The target is bacterial ferrous iron transport protein A: MLRPLSDLKSGERGIVRELQGGRRLAARLAGLGLTPGALVGVVHNYGRGPLTVAVLHTRVALGLGQAARVLVETTEAER

The starting antibody Fv, with heavy (HC) and light (LC) chains each numbered sequentially: VH: EVQLVQSGAEVKKPGESLRISCKGSGYNFAYSSIEWVRQMPGKGLEWMGDIDVYDSEITYSPSFQGHVTISADKSISTAYLQWSSLKASDTAMYYCARYTLSGGYGLAYWGQGTLVTVSS VL: DIVMTQTPLSLPVTPGEPASISCKSSQSFPNDYYEKYSLTWYLQKPGQSPQLLIYWISRRASGVPDRFSGSGSGTDFTLKISRVEAEDVGVYYCQNSSPNSLTFGQGTKLEIK

Here is the predicted structure of the unmutated complex.
């Protein structure tokens, strides 16, 4: 199922399926490796402020507005 | 389904003001951006600028900076292109379009265009 | 900003014959991701809004016939039509995008002769 990346808990992972923003956001995220088909994991999500995510074992910080516009496919299984 | 519906054709005189609109539906307008493109009669496509609706960040092409104003109202899913004082050289077709990476990368969705005619 | 130069600007074609349009950028794309996402082709049929034709250099948009193909890399890109049909008449634009701008080529008018 597709969820905003900002809604994933610390430790959850998903596959990037959609980017909802415009071309500037898409280009910024692509430069970080957040492209359709990429595996992304949430390292830290405290519910407010930036998220820390892992893409290809590189950690990056995303603002909530950026992360809310990245839709990921997750498994139904949660931890 | 995604649609961009623009306001109707305008006939104006030099010096008059004008605001044309582009209403988006079938997607989350508040998270998107709108690009504006001019096509002068018999000429090619020219990018004018865009607005990221989420944070209201606006980028203008250098050729249009200071000549038009781009804005949006997320509460009614509408973007605007506006002149404070029209010139005859503003006679053109104006398109809004939506850039996306999710449905056919590039300007996948276009409005029907708004013809603006400025003549004395 | 990147300048996109199309050749030819006018392309008269006999129905059933192939057509080819060149698009050159003033700068090479810096990496494979930008190359894929930054080069797009549009068709504007007479009296219509532009429509997306090819994205990612070579991927056809939904509903685009397979007689259309795109290719290229670096600064040189090509749109080909294997057999031109009457409905293919219109103006073809290549387009580059960057974080700060979109740039169209000048257009190539395809006509039946």
């Amino acid at each position: 199922m597709l969820r905003p990346l900002s809604d994933l808990k610390s430790g959850e992972r998903g596959i990037v399926r959609e980017l909802q923003g415009g071309r500037r956001l898409a280009a910024r995220l692509a430069g970080l490796g957040l492209t359709p088909g990429a595996l992304v994991g949430v390292v830290h999500n405290y519910g407010r402020g930036p998220l820390t995510v892992a893409v290809l074992h590189t950690r990056v910080a995303l603002g909530l507005g950026q992360a809310a516009r990245v839709l990921v496919e997750t498994t139904e299984a949660e931890r | 389904e995604v649609q961009l519906v623009q306001s109707g054709a305008e006939v104006k005189k030099p010096g008059e003001s004008l605001r044309i609109s582009c209403k988006g539906s079938g997607y989350n307008f508040a998270y998107s951006s709108i690009e504006w493109v001019r096509q002068m009669p018999g000429k090619g496509l020219e990018w004018m600028g865009d607005i990221d609706v989420y944070d209201s960040e606006i980028t203008y092409s250098p050729s249009f900076q200071g000549h038009v104003t781009i804005s949006a109202d997320k509460s009614i899913s509408t973007a605007y292109l506006q002149w404070s004082s029209l010139k005859a050289s503003d006679t053109a077709m104006y398109y809004c379009a939506r850039y996306t990476l999710s449905g056919g990368y590039g300007l996948a969705y276009w409005g029907q265009g708004t013809l603006v005619t400025v003549s004395s | 900003d990147i300048v996109m130069t199309q050749t030819p600007l006018s392309l008269p074609v006999t129905p059933g014959e192939p057509a080819s349009i060149s698009c050159k950028s003033s700068q090479s794309f810096p990496n494979d991701y930008y190359e894929k996402y930054s080069l797009t082709w549009y068709l504007q049929k007479p009296g219509q809004s532009p429509q997306l034709l090819i994205y990612w250099i070579s991927r056809r948009a939904s509903g685009v016939p397979d007689r259309f193909s795109g290719s290229g890399s670096g600064t040189d890109f090509t749109l080909k039509i294997s057999r031109v049909e009457a409905e293919d008449v219109g103006v073809y634009y290549c387009q580059n995008s960057s974080p700060n701008s979109l740039t169209f080529g000048q257009g190539t008018k395809l006509e039946i002769k």

All structures and binding effects here are model predictions, and experiments might show something different.

What does LC S101T do to binding, given that Ser101 makes a backbone hydrogen bond to target Arg23?

Predicted binding is essentially unchanged, so the starting design remains the reference, the best so far. Threonine keeps the bond, plausibly because a backbone contact depends little on the side chain. LC Tyr33 loses touch with target Thr35 at no apparent cost.

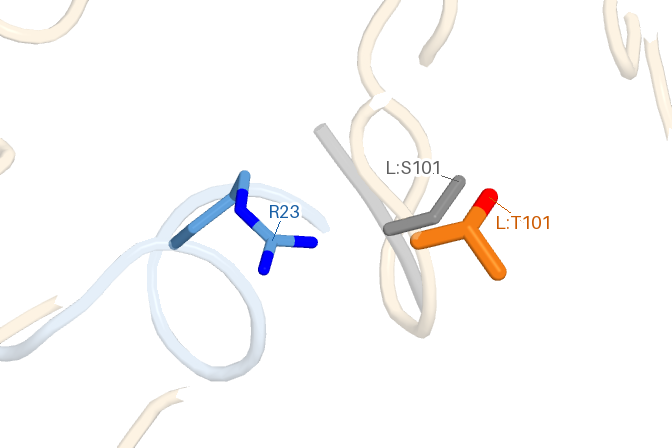
LC S101T beside target Arg23, with the old side chain gray, the new one orange and the target blue. Each close-up shows one of several predicted models, with close polar atoms joined by dashes; a bond that most other predictions lack is treated as absent in the text.

Does HC Y31V, which replaces a CDR-H1 tyrosine resting against target Gln20 and Arg69, sacrifice binding strength?

No, predicted strength is preserved, and the reference stays. Valine touches both residues and adds a backbone-to-backbone hydrogen bond with target Gly21, so the aromatic ring seems dispensable.

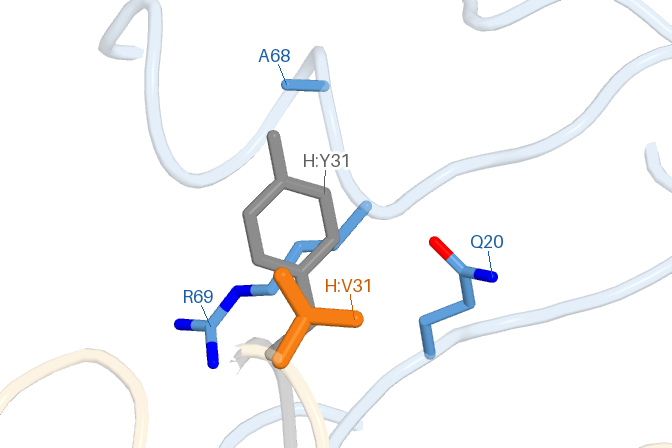
HC Y31V with target Gln20, Ala68 and Arg69.

HC Leu101 in CDR-H3 contacts target Leu19 and Ala26. Does HC L101W retain, exceed or fall short of the reference's binding?

It exceeds it in the prediction, and this design becomes the reference. Tryptophan keeps both contacts and also reaches target Val16, Glu18, Leu34, Thr35 and Pro36, while HC Tyr31 picks up target Ala68. The broad indole probably covers a partly nonpolar patch of strand and loop that leucine cannot span.

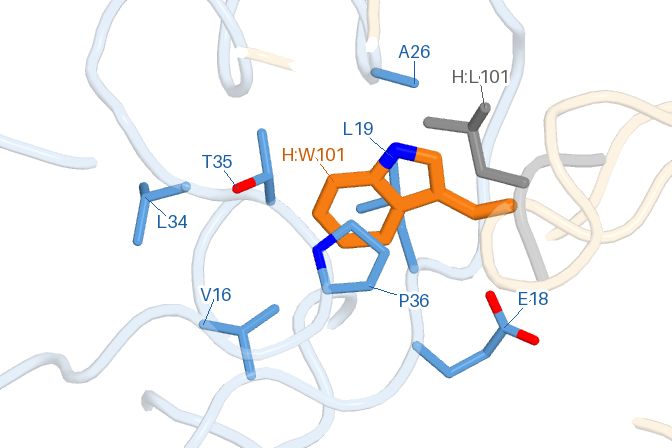
HC L101W with target Val16, Glu18, Leu19, Ala26, Leu34, Thr35 and Pro36.

Does binding rise after LC I57V, which shortens a CDR-L2 isoleucine that has no lasting contact with the target?

No, computed binding stays flat and the reference is kept. Valine makes no lasting contact either, which likely explains the indifference.

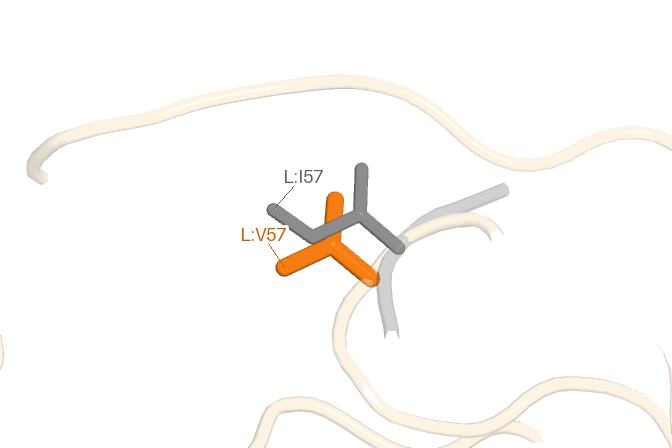
LC I57V, with no target residue near enough to show.

Suppose HC Y105V replaces a CDR-H3 tyrosine that only grazes target Ala26. What happens to binding?

Little change is predicted, and the reference keeps its tyrosine. Valine has no consistent contact with the target, suggesting that the ring contributes little at this stage.

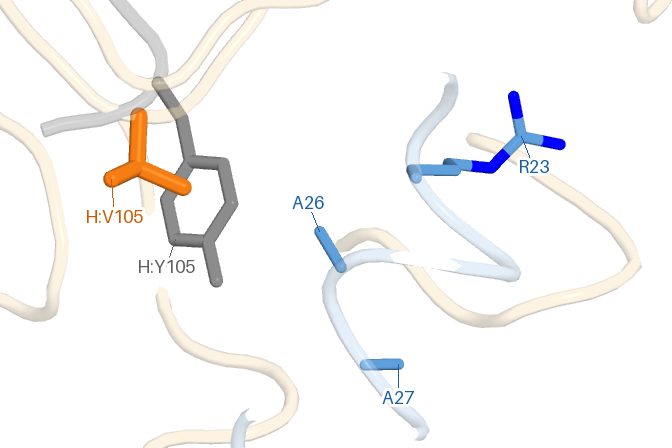
HC Y105V with target Arg23, Ala26 and Ala27.

HC Tyr99 lies against target Gly22 and Arg23, LC Leu102 touches the same arginine, and LC Phe29 has no regular target partner. Is binding up, down or flat with HC Y99G, LC F29Y and LC L102T?

Up, by prediction, and all three replacements enter the reference. LC Thr102 stays against target Arg23 and adds a hydrogen bond to it, while HC Gly99 and LC Tyr29 make no stable target contact. The new bond or the room freed by removing a ring may help, but their effects cannot be separated.

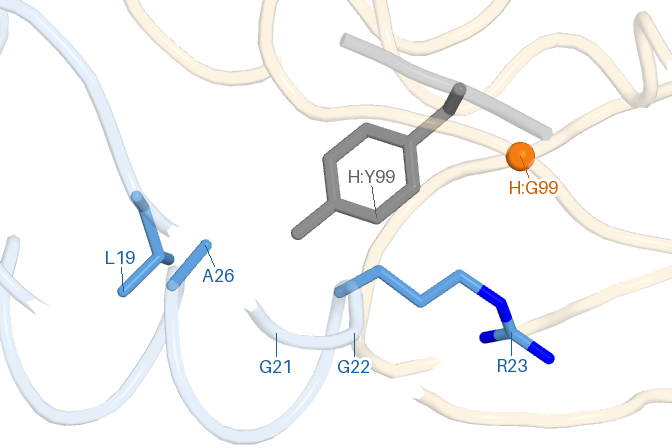
HC Y99G with target Leu19, Gly21, Gly22, Arg23 and Ala26.

Of LC Glu35, Ser101 and Thr102, only the threonine now engages the target, through packing and a hydrogen bond with Arg23. What do LC E35G, S101T and T102I do to binding?

They enhance modelled binding and are carried into the reference. LC Ile102 lies against target Arg23 without the hydrogen bond, LC Thr101 brushes it, and LC Gly35 finds no partner. HC Glu57 gains a backbone hydrogen bond to target Arg24, and LC Tyr33 and Tyr34 meet target Ala26 and Pro36, respectively. Contacts with target Thr35 fade, as does the packing of HC Thr59 against target Arg24. The threonine's hydrogen bond thus appears unnecessary, though no single replacement can take the credit.

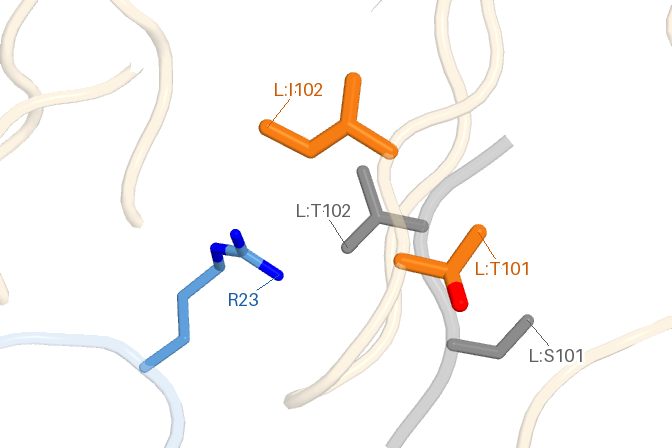
LC T102I and S101T with target Arg23.

LC Pro99 in CDR-L3 sits against target Arg24 and Ala27 and makes a backbone hydrogen bond to target Arg23. Does LC P99N sacrifice binding strength?

Yes, predicted strength drops sharply, and the reference stands. Asparagine keeps only the Ala27 contact, and neighboring LC Asn100 also loses target Arg24. Proline's rigid ring probably holds the loop in a shape that fits this target helix.

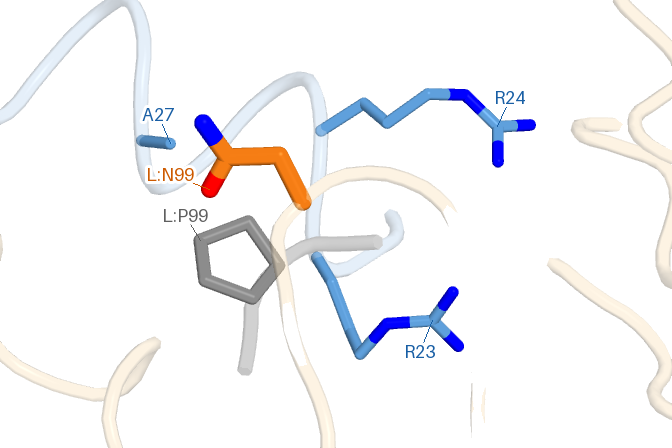
LC P99N with target Arg23, Arg24 and Ala27.

HC Thr59 hydrogen-bonds to target Arg24, while target Arg23 has a backbone bond with LC Ser98 and a faint contact with LC Thr101. Does a design with HC T59I, LC S98R and LC T101I retain, exceed or fall short of the reference's binding?

It is predicted to fall short and is set aside. LC Arg98 and Ile101 preserve the old contacts, but HC Ile59 merely leans on target Arg24. HC Glu57 gains packing against that arginine as LC Asn100 loses it, and HC Trp101 loses target Val16. The missing hydrogen bond, or extra positive charge near the target's arginines, could be responsible.

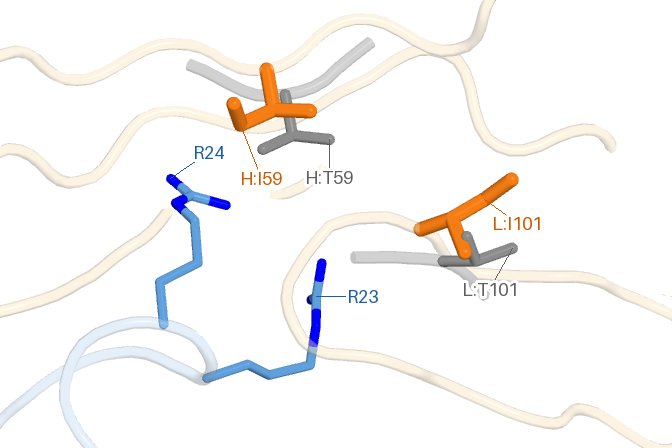
HC T59I and LC T101I with target Arg23 and Arg24.

HC Tyr31 contacts target Gln20, Ala68 and Arg69, HC Ser33 skims target Gly21 and Gly22, and LC Ser98 has its backbone bond to target Arg23. Does binding rise after HC Y31V, HC S33W and LC S98P?

No, computed binding falls steeply, leaving the reference in place. HC Val31 touches target Gln20 and makes a backbone bond to target Arg69, HC Trp33 presses on both glycines, and LC Pro98 keeps the backbone bond. Some contacts appear elsewhere, although HC Glu57 loses its backbone bond to target Arg24. These contacts do not explain so large a fall. Since HC Y31V alone is neutral in an earlier background, crowding by tryptophan or strain from proline is a reasonable suspicion.

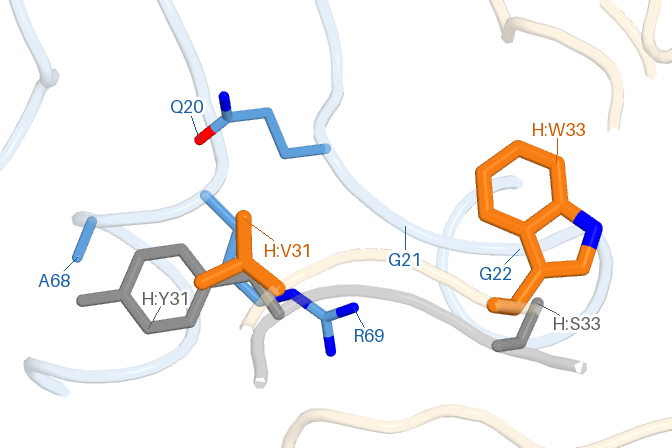
HC Y31V and S33W with target Gln20, Gly21, Gly22, Ala68 and Arg69.

HC Glu35 forms a salt bridge with target Arg23, HC Tyr54 covers target Gly65 and Arg69, and LC Tyr34 touches target Pro36. Suppose HC E35Y, HC Y54V and LC Y34H are introduced. What happens to binding?

It is expected to weaken greatly, so the reference is unchanged. HC Tyr35 hardly reaches target Arg23, HC Val54 keeps only target Arg69, and LC His34 moves to target Ala30. The salt bridge from HC Asp50 to target Arg24 also disappears, while HC Asp55 gains one with target Arg69. Poorer charge pairing at target Arg23 and Arg24 is a likely contributor, though this design does not isolate it.

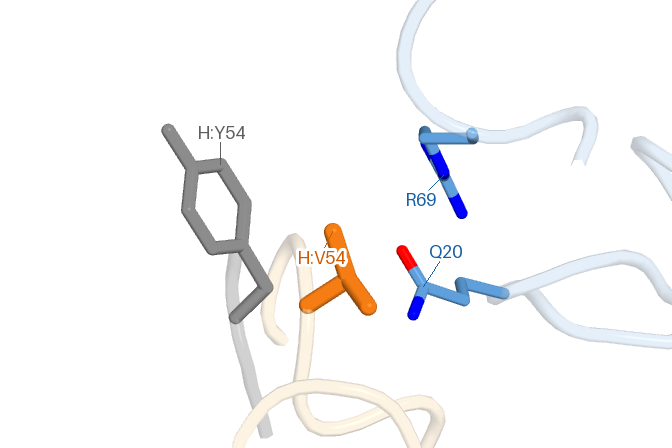
HC Y54V with target Gln20 and Arg69, the old binder overlaid on the new pose.

Up, down or flat: where does binding go when HC Y54D alone replaces that CDR-H2 tyrosine against target Gly65 and Arg69?

Far down in the prediction, and the reference keeps tyrosine. Aspartate still touches target Arg69 and even forms a salt bridge with it, but leaves target Gly65, while LC Pro99 and Asn100 slip off target Arg24. An added charge pair apparently cannot make up for the ring's broad surface.

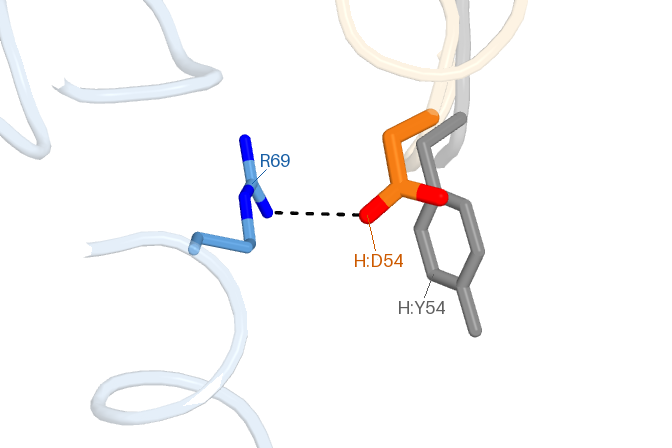
HC Y54D with target Arg69, the old binder overlaid on the new pose.

LC Tyr33, Tyr34 and Ile102 rest against target Ala26, Pro36 and Arg23, respectively. What do LC Y33L, Y34W and I102T do to binding?

They impair predicted binding and are not kept. LC Leu33 shifts to target Ala30, LC Trp34 shifts to target Ala26, and LC Thr102 only brushes target Arg23. HC Glu57 and LC Pro99 lose their backbone bonds to the target. A looser fit along the helix may be the cause, but threonine at LC 102 also features in an earlier gain, so its effect may depend on its surroundings.

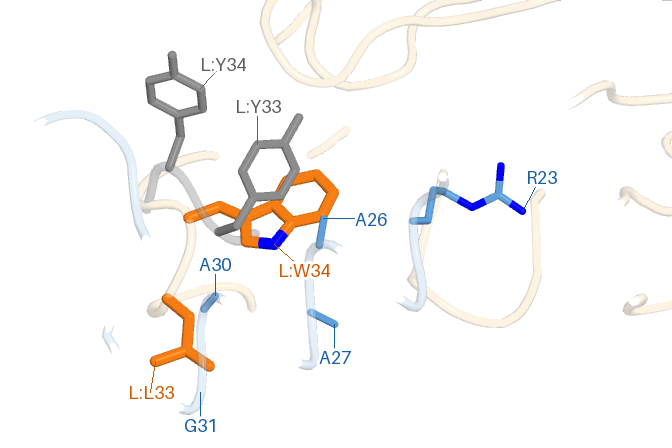
LC Y33L and Y34W with target Arg23, Ala26, Ala27, Ala30 and Gly31, the old binder overlaid on the new pose.

Does HC D50L, which replaces a CDR-H2 aspartate salt-bridged to target Arg23 and Arg24, sacrifice binding strength?

Yes, much of the modelled strength is lost, and the reference holds. Leucine touches target Arg23 but cannot pair with either charge. HC Glu57 and LC Pro99 lose their backbone bonds, and the proline also leaves target Arg24. The aspartate probably both offsets the arginines' charge and positions them for other partners.

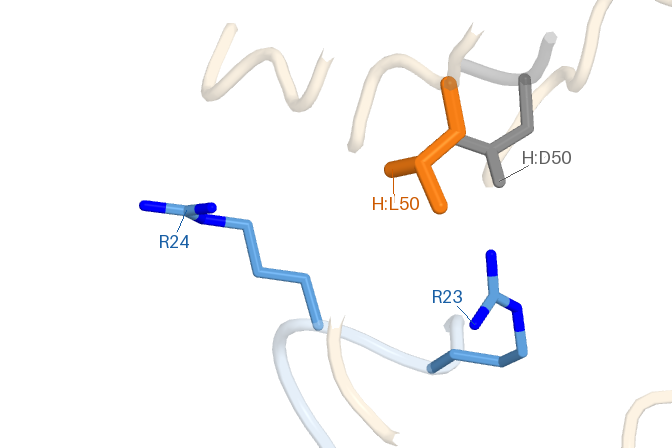
HC D50L with target Arg23 and Arg24.

HC Trp101 now spans target Val16 through Leu19 and Pro36, HC Gly104 has no regular partner, and LC Thr101 grazes target Arg23. Does a design with HC W101L, HC G104R and LC T101S retain, exceed or fall short of the reference's binding?

It falls far short in the prediction, and the reference remains. The binder shifts on the target: HC Leu101 only skims target Leu19 and Gln20, and neither HC Arg104 nor LC Ser101 holds a contact. HC Tyr31 loses target Gln20, and HC Tyr105 loses target Gly21. Removing the indole is a likely cause, given the earlier gain from HC L101W alone, though the other replacements may contribute.

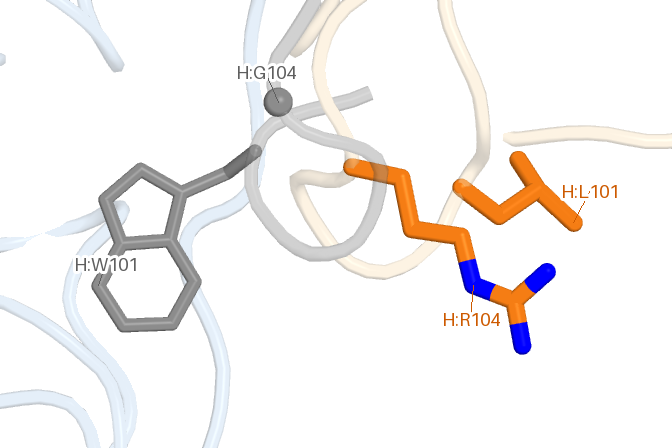
HC W101L and G104R, the old binder overlaid on the new pose, with no target residue near enough to show.

Which design is best overall?

The one carrying HC Y99G and L101W with LC F29Y, E35G, S101T and L102I, predicted to bind far better than the start through a confidently modelled interface: VH: EVQLVQSGAEVKKPGESLRISCKGSGYNFAYSSIEWVRQMPGKGLEWMGDIDVYDSEITYSPSFQGHVTISADKSISTAYLQWSSLKASDTAMYYCARGTWSGGYGLAYWGQGTLVTVSS VL: DIVMTQTPLSLPVTPGEPASISCKSSQSYPNDYYGKYSLTWYLQKPGQSPQLLIYWISRRASGVPDRFSGSGSGTDFTLKISRVEAEDVGVYYCQNSSPNTITFGQGTKLEIK

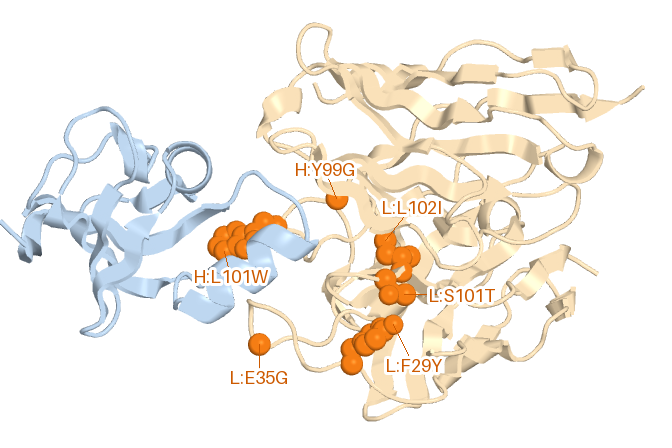
The final complex, with the target pale blue, the binder pale orange and side chains that differ from the start as orange spheres.

What does this target want from a binder?

The predictions favor acidic side chains facing its arginines: HC Glu35 and Asp50 at target Arg23, HC Asp50 and Glu57 at target Arg24, and HC Asp52 at target Arg69. Among these, HC Asp50 has the most direct support. They also favor tryptophan at HC 101 across the target's strand and Pro36, tyrosine at HC 54 against target Gly65 and Arg69, and proline at LC 99 against the helix bearing target Arg23.

With less certainty, they favor a hydrogen-bonding side chain at HC 59 and isoleucine at LC 102. HC Tyr105, replaceable early on, ends up hydrogen-bonded to the backbone of target Gly21 and Gly22, so that tolerance may no longer hold.

The changes to avoid are neutralizing the acids around target Arg23 and Arg24, shrinking the aromatics at HC 54 and 101, and loosening CDR-L3 at its proline. Even a new salt bridge can accompany weaker predicted binding when it costs a well-placed ring.